User: The target is a UPF0033 domain-containing protein.

Target sequence: MMSENKLMTHIELDLEQERCPMSLLLVKRAYKALGSNQTLTVRIIDSQSVRDCRSYLIKHKADVQCQQQGEVTVMTIVNKKDSEC

Starting minibinder sequence: PNYSDEYSENAAALSIRGLRDMQRDIEEYIREQLAGASPRVVERQLRRMRRFFRAAIARQAAQ

Computed backbone of the complex, before any changes:
């Protein structure tokens, strides 16, 4: 059992109408509220926003995977390491 | 980089204090991302963001 027996939530954030820097700030806020091993899914169209958000998330030790659904980039973000263990 | 100064519905849901906090974080981010750019480029982007947040805060205060 990796975590407490509480449900792990999947958080979604729709940023299809947002551009930098608002998109990045919203991702940053969502990620800071994301618990360890919770999943955040973000939908972004603006390619620069995708690059900026990925750079931020990777710098802050998130596991980020991107998938393209038409013009929308779907970023799946996991906060894998928030403790020193 | 061309940072947008368009109004955001997600930002409209924030309090004035939330907008101030967001502005601080965005300006810090811009300085980090453009650390290798000329001071003029950095200052131009910061000025655009300050104008954006001034307008957003004024709208929120008018409610």
């Amino acid at each position: 059992m990796m975590s407490e027996n509480k449900l792990m939530t999947h958080i979604e954030l729709d940023l299809e109408q947002e551009r930098c820097p608002m998109s990045l700030l919203l991702v940053k806020r969502a990620y800071k509220a994301l618990g360890s091993n919770q999943t955040l899914t973000v939908r972004i169209i603006d390619s620069q926003s995708v690059r900026d958000c990925r750079s931020y998330l990777i710098k802050h030790k998130a596991d980020v995977q991107c998938q393209q659904q038409g013009e929308v980039t779907v970023m799946t973000i996991v906060n894998k390491k928030d403790s020193e263990c | 980089p061309n940072y947008s100064d368009e109004y955001s519905e997600n930002a409209a849901a924030l309090s004035i204090r939330g907008l101030r906090d967001m502005q601080r974080d965005i300006e810090e981010y811009i300085r980090e991302q453009l650390a290798g750019a000329s001071p003029r480029v950095v200052e131009r982007q910061l000025r655009r963001m300050r104008r954006f947040f001034r307008a957003a805060i004024a709208r929120q205060a008018a409610q």

Every verdict on binding here comes from a computed assessment of a modelled structure, with nothing measured.

What does I26W+F53N do to the starting binder?

Model: Binder Ile26 is in helix 2 and Phe53 in helix 3. The starting binder cannot be placed reliably on the target, so their contacts are unknown. The pair is predicted to weaken binding. Its placement is also uncertain, leaving no structural explanation, and the start remains the working design.

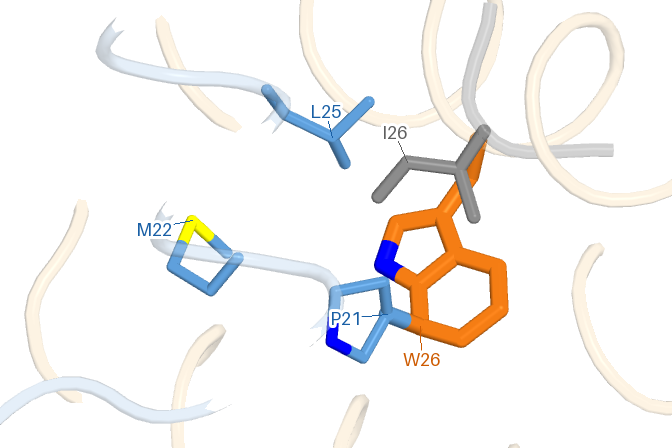
I26W with target Pro21, Met22 and Leu25, showing the old side chain in gray, the new one in orange and target residues in blue. Dashes in these pictures mark polar contacts in a single prediction; the description keeps to bonds found in a majority of the models.

User: What about A11Y, in helix 1?

Model: Binder Ala11 has no known partner. With tyrosine there, predicted binding is about the same, and the binding mode is unresolved. The substitution is not kept.

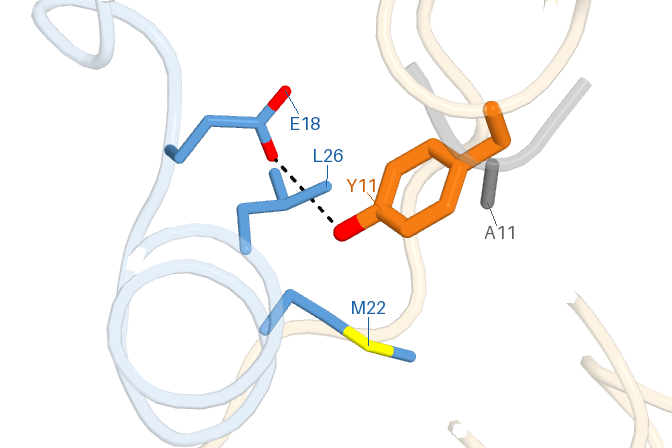
A11Y with target Glu18, Met22 and Leu26.

User: And E9L+I26K?

Model: Neither binder Glu9, in helix 1, nor Ile26 has contacts that can be trusted. This design is inferior by the score and is set aside. Without a dependable complex, the cause is unclear.

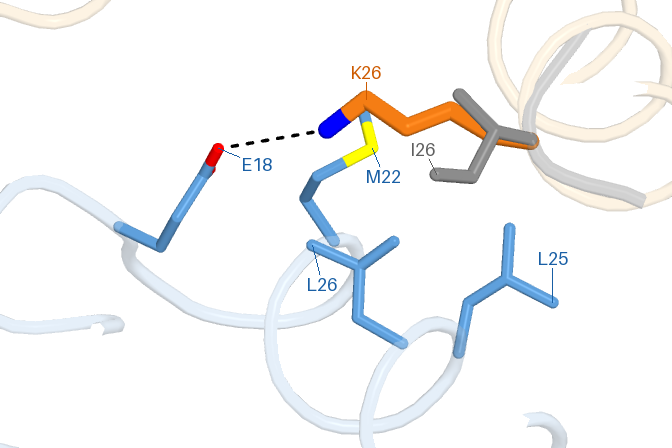
I26K with target Glu18, Met22, Leu25 and Leu26, the old binder overlaid on the new pose.

User: How does S4M+M22F fare?

Model: It changes binder Ser4 in the N-terminal loop and Met22 in helix 2, whose partners are undetermined. The predicted effect is negative. Both positions gain hydrophobic bulk, but no convincing arrangement on the target emerges.

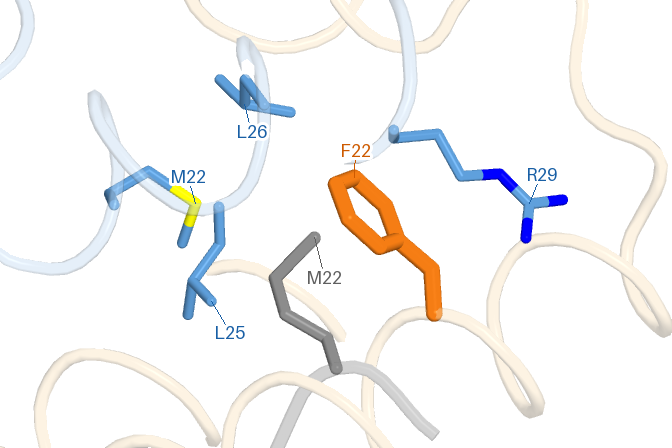
M22F with target Met22, Leu25, Leu26 and Arg29.

User: What happens with N10K+E32I?

Model: Binder Asn10 lies in helix 1 and Glu32 in helix 2, again with unknown contacts. The design is less likely to bind, by the model. Its net charge is more positive, but the structure is too uncertain to say whether that matters.

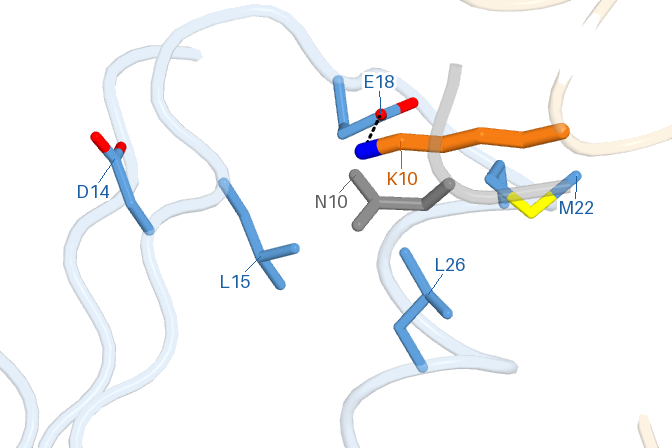
N10K with target Asp14, Leu15, Glu18, Met22 and Leu26.

User: And E6H alone?

Model: Binder Glu6 is a loop residue with no established partner. Histidine is predicted to weaken binding, and the unreliable placement offers no reason why. The start is still the working design.

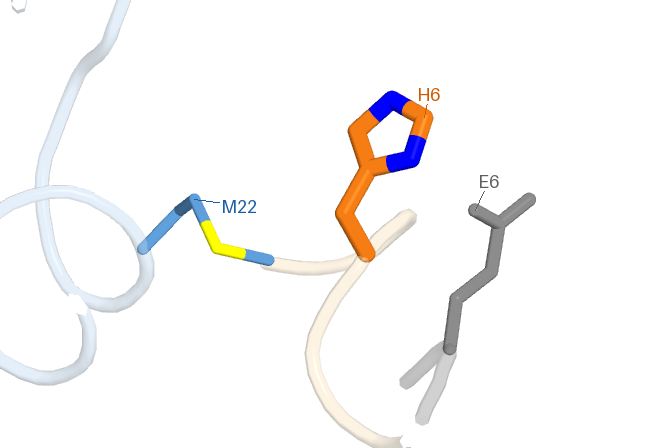
E6H with target Met22, the old binder overlaid on the new pose.

User: What does S8R+E9R do?

Model: Binder Ser8 and Glu9 sit where the loop meets helix 1, their contacts undefined. The arginine pair is inferior by the score and is dropped. No trustworthy interface is available to explain it.

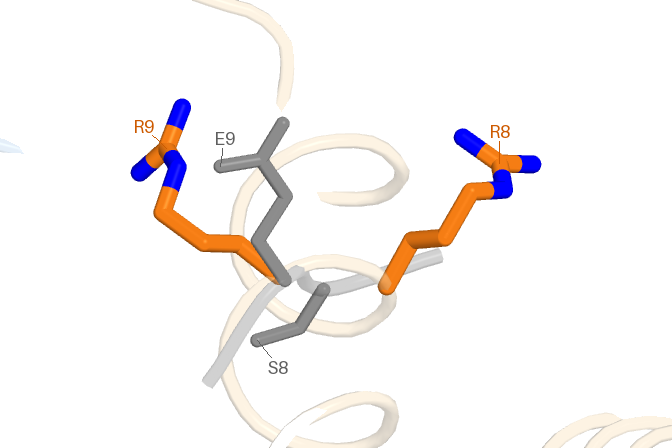
S8R+E9R, the old binder overlaid on the new pose, with no target residue near enough to draw.

User: What about Y3F+D5F?

Model: Binder Tyr3 and Asp5 are in the N-terminal loop, with no assignable contacts. The pair is predicted to strengthen binding greatly. The binder now takes a well-defined position, with both phenylalanines against target Pro21. Aromatic rings often stack well on proline, so a less polar loop plausibly anchors the binder, though neither substitution can be credited alone. This becomes the working design.

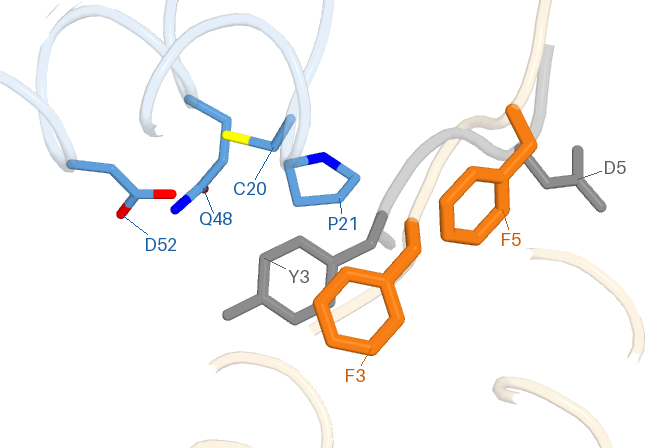
Y3F+D5F with target Cys20, Pro21, Gln48 and Asp52.

User: On that background, what does N10K+M22F do?

Model: Binder Asn10 hydrogen-bonds to target Glu18 and the backbone of Asp14, and rests against Glu18 and Leu26. Binder Met22 lies against target Met22, Leu25 and Leu26. The design is far less likely to bind, by the model, and loses its defined placement. Disrupted hydrogen bonds, a poorly fitting ring or both could be responsible.

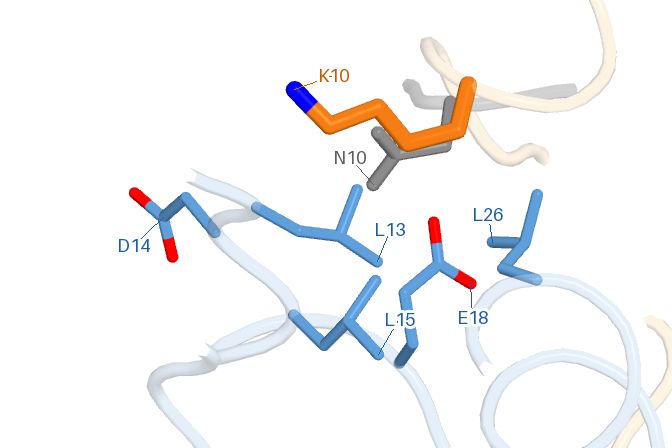
N10K with target Leu13, Asp14, Leu15, Glu18 and Leu26.

User: And D25V, in helix 2?

Model: Binder Asp25 touches target Leu25. The predicted effect of valine is negative. It touches the same leucine, so the contacts do not explain the loss. Aspartate stays.

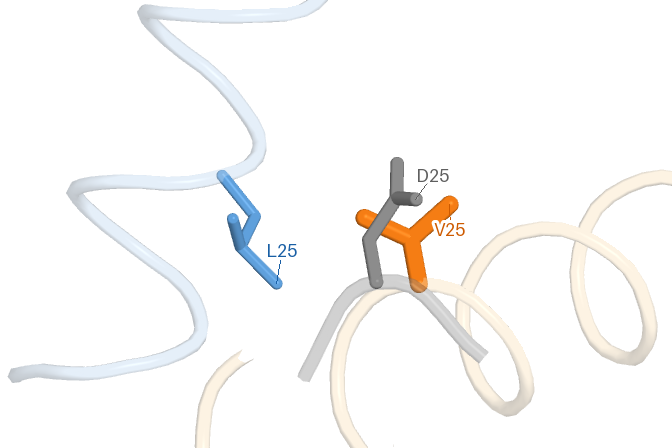
D25V with target Leu25.

User: How does A11V compare?

Model: In the working design, binder Ala11 sits against target Met22. Valine is superior by the score. It meets the same methionine, and its extra methyl groups probably fill the space beside that nonpolar side chain more snugly. A11V joins the working design.

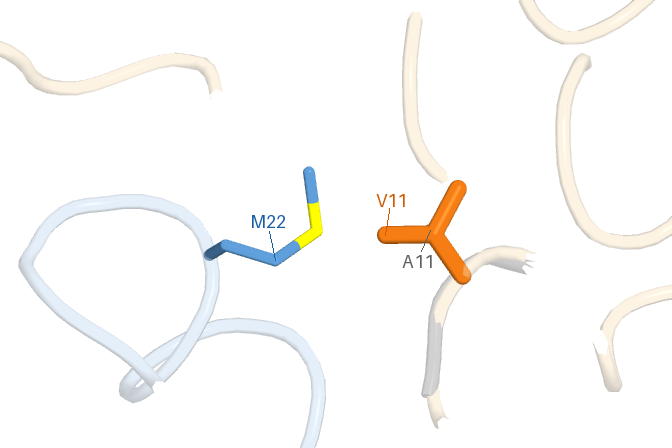
A11V with target Met22.

User: What about S4Y+V11Y?

Model: Binder Ser4 touches target Arg19 and shares a backbone-to-backbone hydrogen bond with Cys20, while binder Val11 meets target Met22. The pair is predicted to weaken binding sharply. Binder Tyr4 keeps the serine's contacts, and Tyr11 hydrogen-bonds to target Glu18 while touching Glu18, Met22 and Leu26. Binder Glu6 also gains a salt bridge to target Arg19. These added contacts do not explain the drop, and neither tyrosine can be singled out.

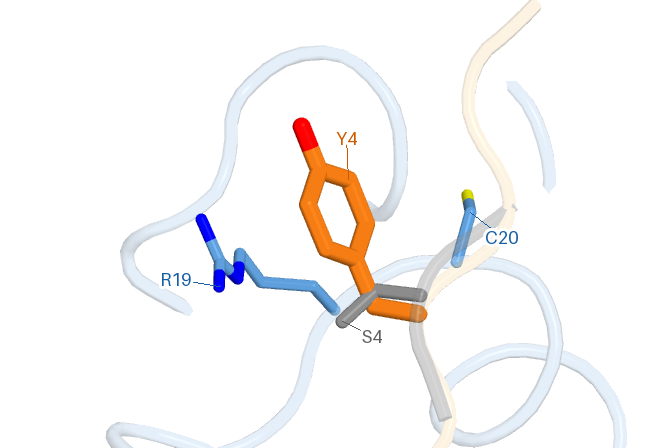
S4Y with target Arg19 and Cys20.

User: What does N10T do alone?

Model: Binder Asn10 hydrogen-bonds to the target's Asp14 backbone and Glu18, and touches Leu26. Threonine is far inferior by the score. It still reaches Glu18 and Leu26 but loses the Asp14 bond, and binder Leu14 separates from target Arg29. Its shorter polar reach probably cannot span the gap to that backbone.

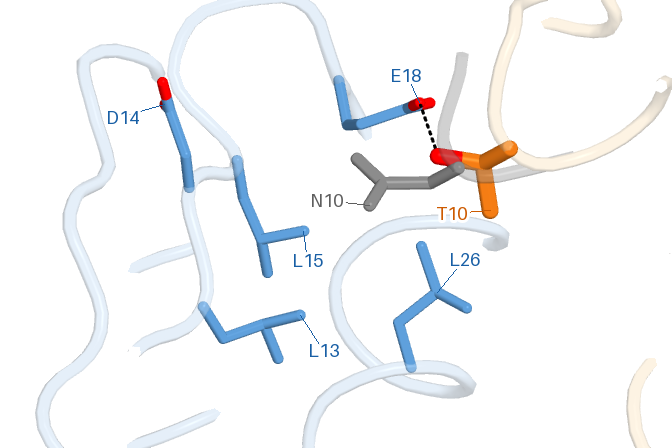
N10T with target Leu13, Asp14, Leu15, Glu18 and Leu26.

User: And N10S+I26L?

Model: Binder Asn10 has the contacts just described, and Ile26 lies against target Pro21, Met22 and Leu25. The predicted effect is strongly negative. Binder Ser10 keeps only target Leu26, and the new leucine misses target Met22. Binder Phe5, Val11 and Asp25 lose their respective contacts with target Pro21, Met22 and Leu25. The missing hydrogen bonds may loosen the whole interface, though I26L could contribute.

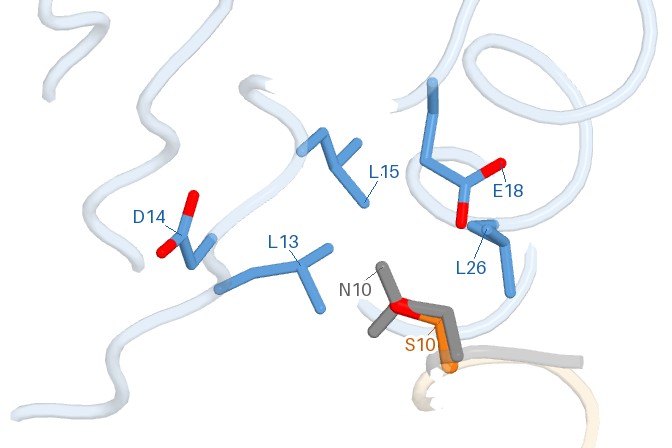
N10S with target Leu13, Asp14, Leu15, Glu18 and Leu26.

User: What happens with D21E+I26A?

Model: Both are in helix 2, where binder Asp21 has no consistent partner and Ile26 touches target Pro21, Met22 and Leu25. This design is more likely to bind, by the model. Binder Glu21 forms a salt bridge with target Arg29, while Ala26 touches only target Leu25. Target Met22 gains binder Phe5 as a neighbour but loses binder Met22 and Phe53, and binder Asp25 shifts from target Leu25 to Lys28. The longer acid may reach the arginine more easily, and alanine may let the helix resettle, but their effects cannot be separated. Both enter the working design.

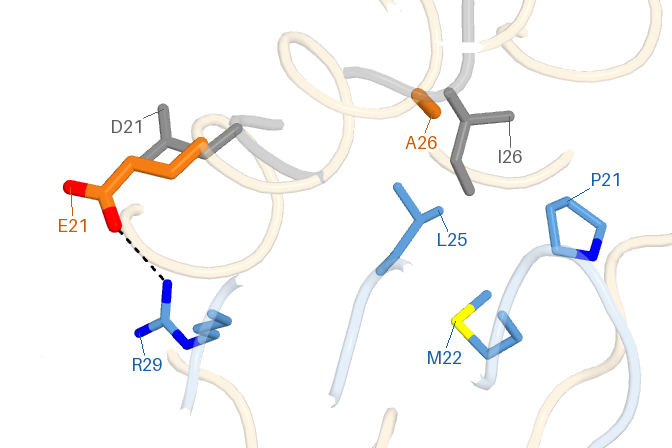
D21E+I26A with target Pro21, Met22, Leu25 and Arg29.

User: How does N10E+Q45N fare?

Model: Binder Asn10 still bonds to target Asp14 and Glu18 and touches Leu26. Binder Gln45, in helix 3, makes no lasting contact. The pair is predicted to weaken binding. Binder Glu10 retains only target Leu26 and Asn45 stays unengaged, although binder Phe5 picks up target Leu25. Lost hydrogen bonds and a negative charge near the target's acids are the likely costs.

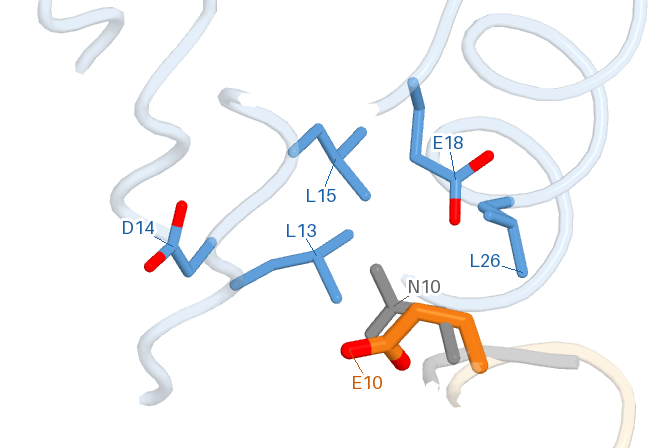
N10E with target Leu13, Asp14, Leu15, Glu18 and Leu26.

User: And M22Y?

Model: Binder Met22 now rests on target Leu25, Leu26 and Arg29. Tyrosine makes the design much less likely to bind, by the model. It keeps those partners, adds target Met22 and hydrogen-bonds to Arg29. Elsewhere, binder Phe5 and Val11 lose target Met22, binder Asp25 moves from target Lys28 to Leu25, and binder Ser4 engages target Arg19 and Cys20. The rigid ring may displace packing that flexible methionine permits.

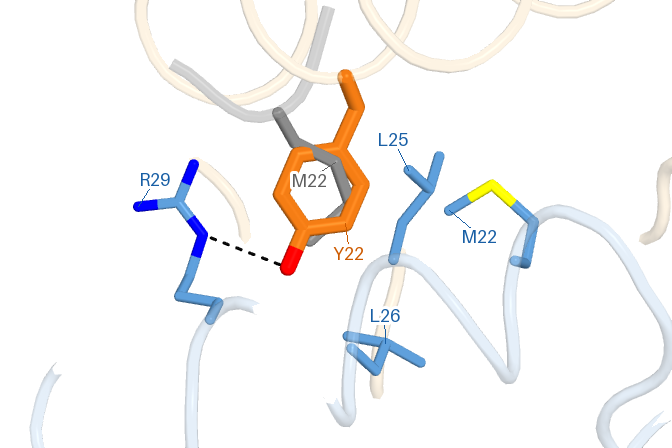
M22Y with target Met22, Leu25, Leu26 and Arg29.

User: What about V11G?

Model: Binder Val11 contacts target Met22. Glycine has a large negative predicted effect and makes no stable contact. Binder Asn10 loses its hold on target Glu18 and Leu26, and binder Glu21 loses its salt bridge. New hydrogen bonds from binder Ser4 to target Cys20 and binder Tyr29 to target Asp52 do not compensate. Glycine probably leaves a gap and may destabilize helix 1.

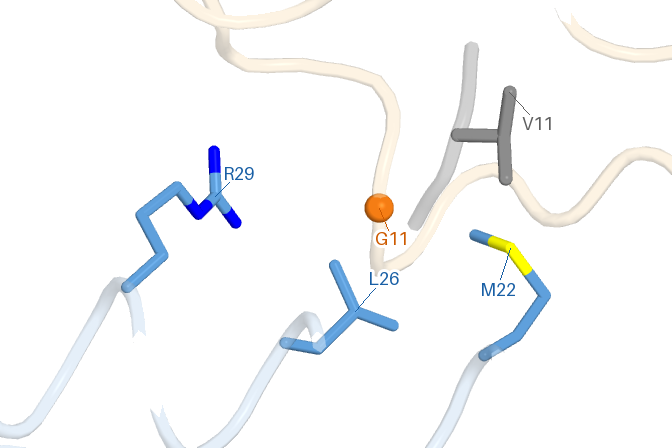
V11G with target Met22, Leu26 and Arg29.

User: What does N10W+M22L do?

Model: Binder Asn10 bonds to target Asp14 and Glu18 and touches Leu26, while binder Met22 meets target Leu25, Leu26 and Arg29. The design is about level by the score. Binder Trp10 keeps the Asp14 backbone bond and spreads over target Leu13, Asp14, Leu15, Glu18 and Leu26. Binder Leu22 touches target Met22, Leu25 and Leu26. However, binder Phe3 loses target Pro21, and Phe5 loses target Met22. Gains and losses may cancel, and the working design is unchanged.

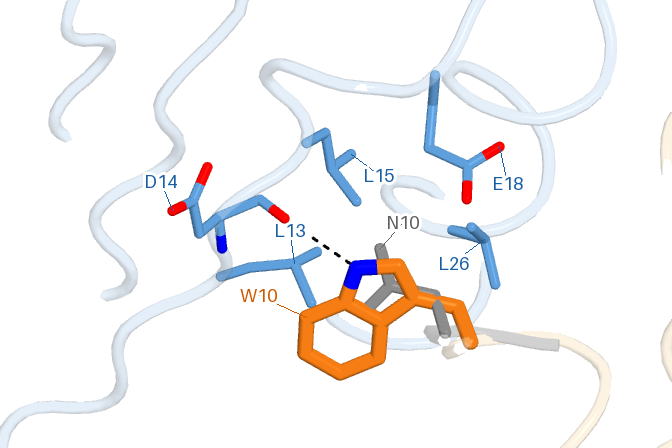
N10W with target Leu13, Asp14, Leu15, Glu18 and Leu26.

User: Which design ranks highest overall?

Model: The one carrying Y3F+D5F+A11V+D21E+I26A. It is far superior to the start by the score, and its interface is modelled with confidence.

Its sequence: PNFSFEYSENVAALSIRGLREMQRDAEEYIREQLAGASPRVVERQLRRMRRFFRAAIARQAAQ

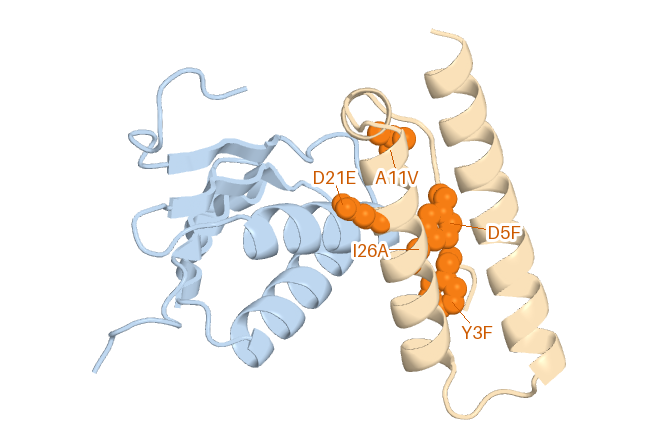
The whole final complex, with the target pale blue, the binder pale orange and side chains that differ from the start as orange spheres.

User: What does this target want from a binder?

Model: The predictions favor nonpolar cover for target Pro21, Met22, Leu25 and Leu26. On the binder, that means phenylalanines at 3 and 5, assessed only together, valine at 11 and a flexible methionine at 22. Binder Tyr29 adds packing against target Pro21 and Leu24, and binder Phe52 against target Met22.

Around that patch, they favor matched polar groups. Binder position 10 fares best when it hydrogen-bonds to the target's Asp14 backbone, as asparagine does, or tryptophan alongside M22L. Acids on helix 2 complement the target's basic residues: binder Glu21 pairs with Arg29, Asp25 with Lys28 and Lys32, and Glu28 with Lys28. Binder Glu21 is favored in combination with a small Ala26.

The clearest things to avoid in the binder, by the model, are threonine at 10, glycine at 11, tyrosine at 22 and valine at 25. Lysine, serine or glutamate at 10, phenylalanine at 22, and tryptophan, lysine or leucine at 26 also look unfavorable, though only on the evidence of paired substitutions.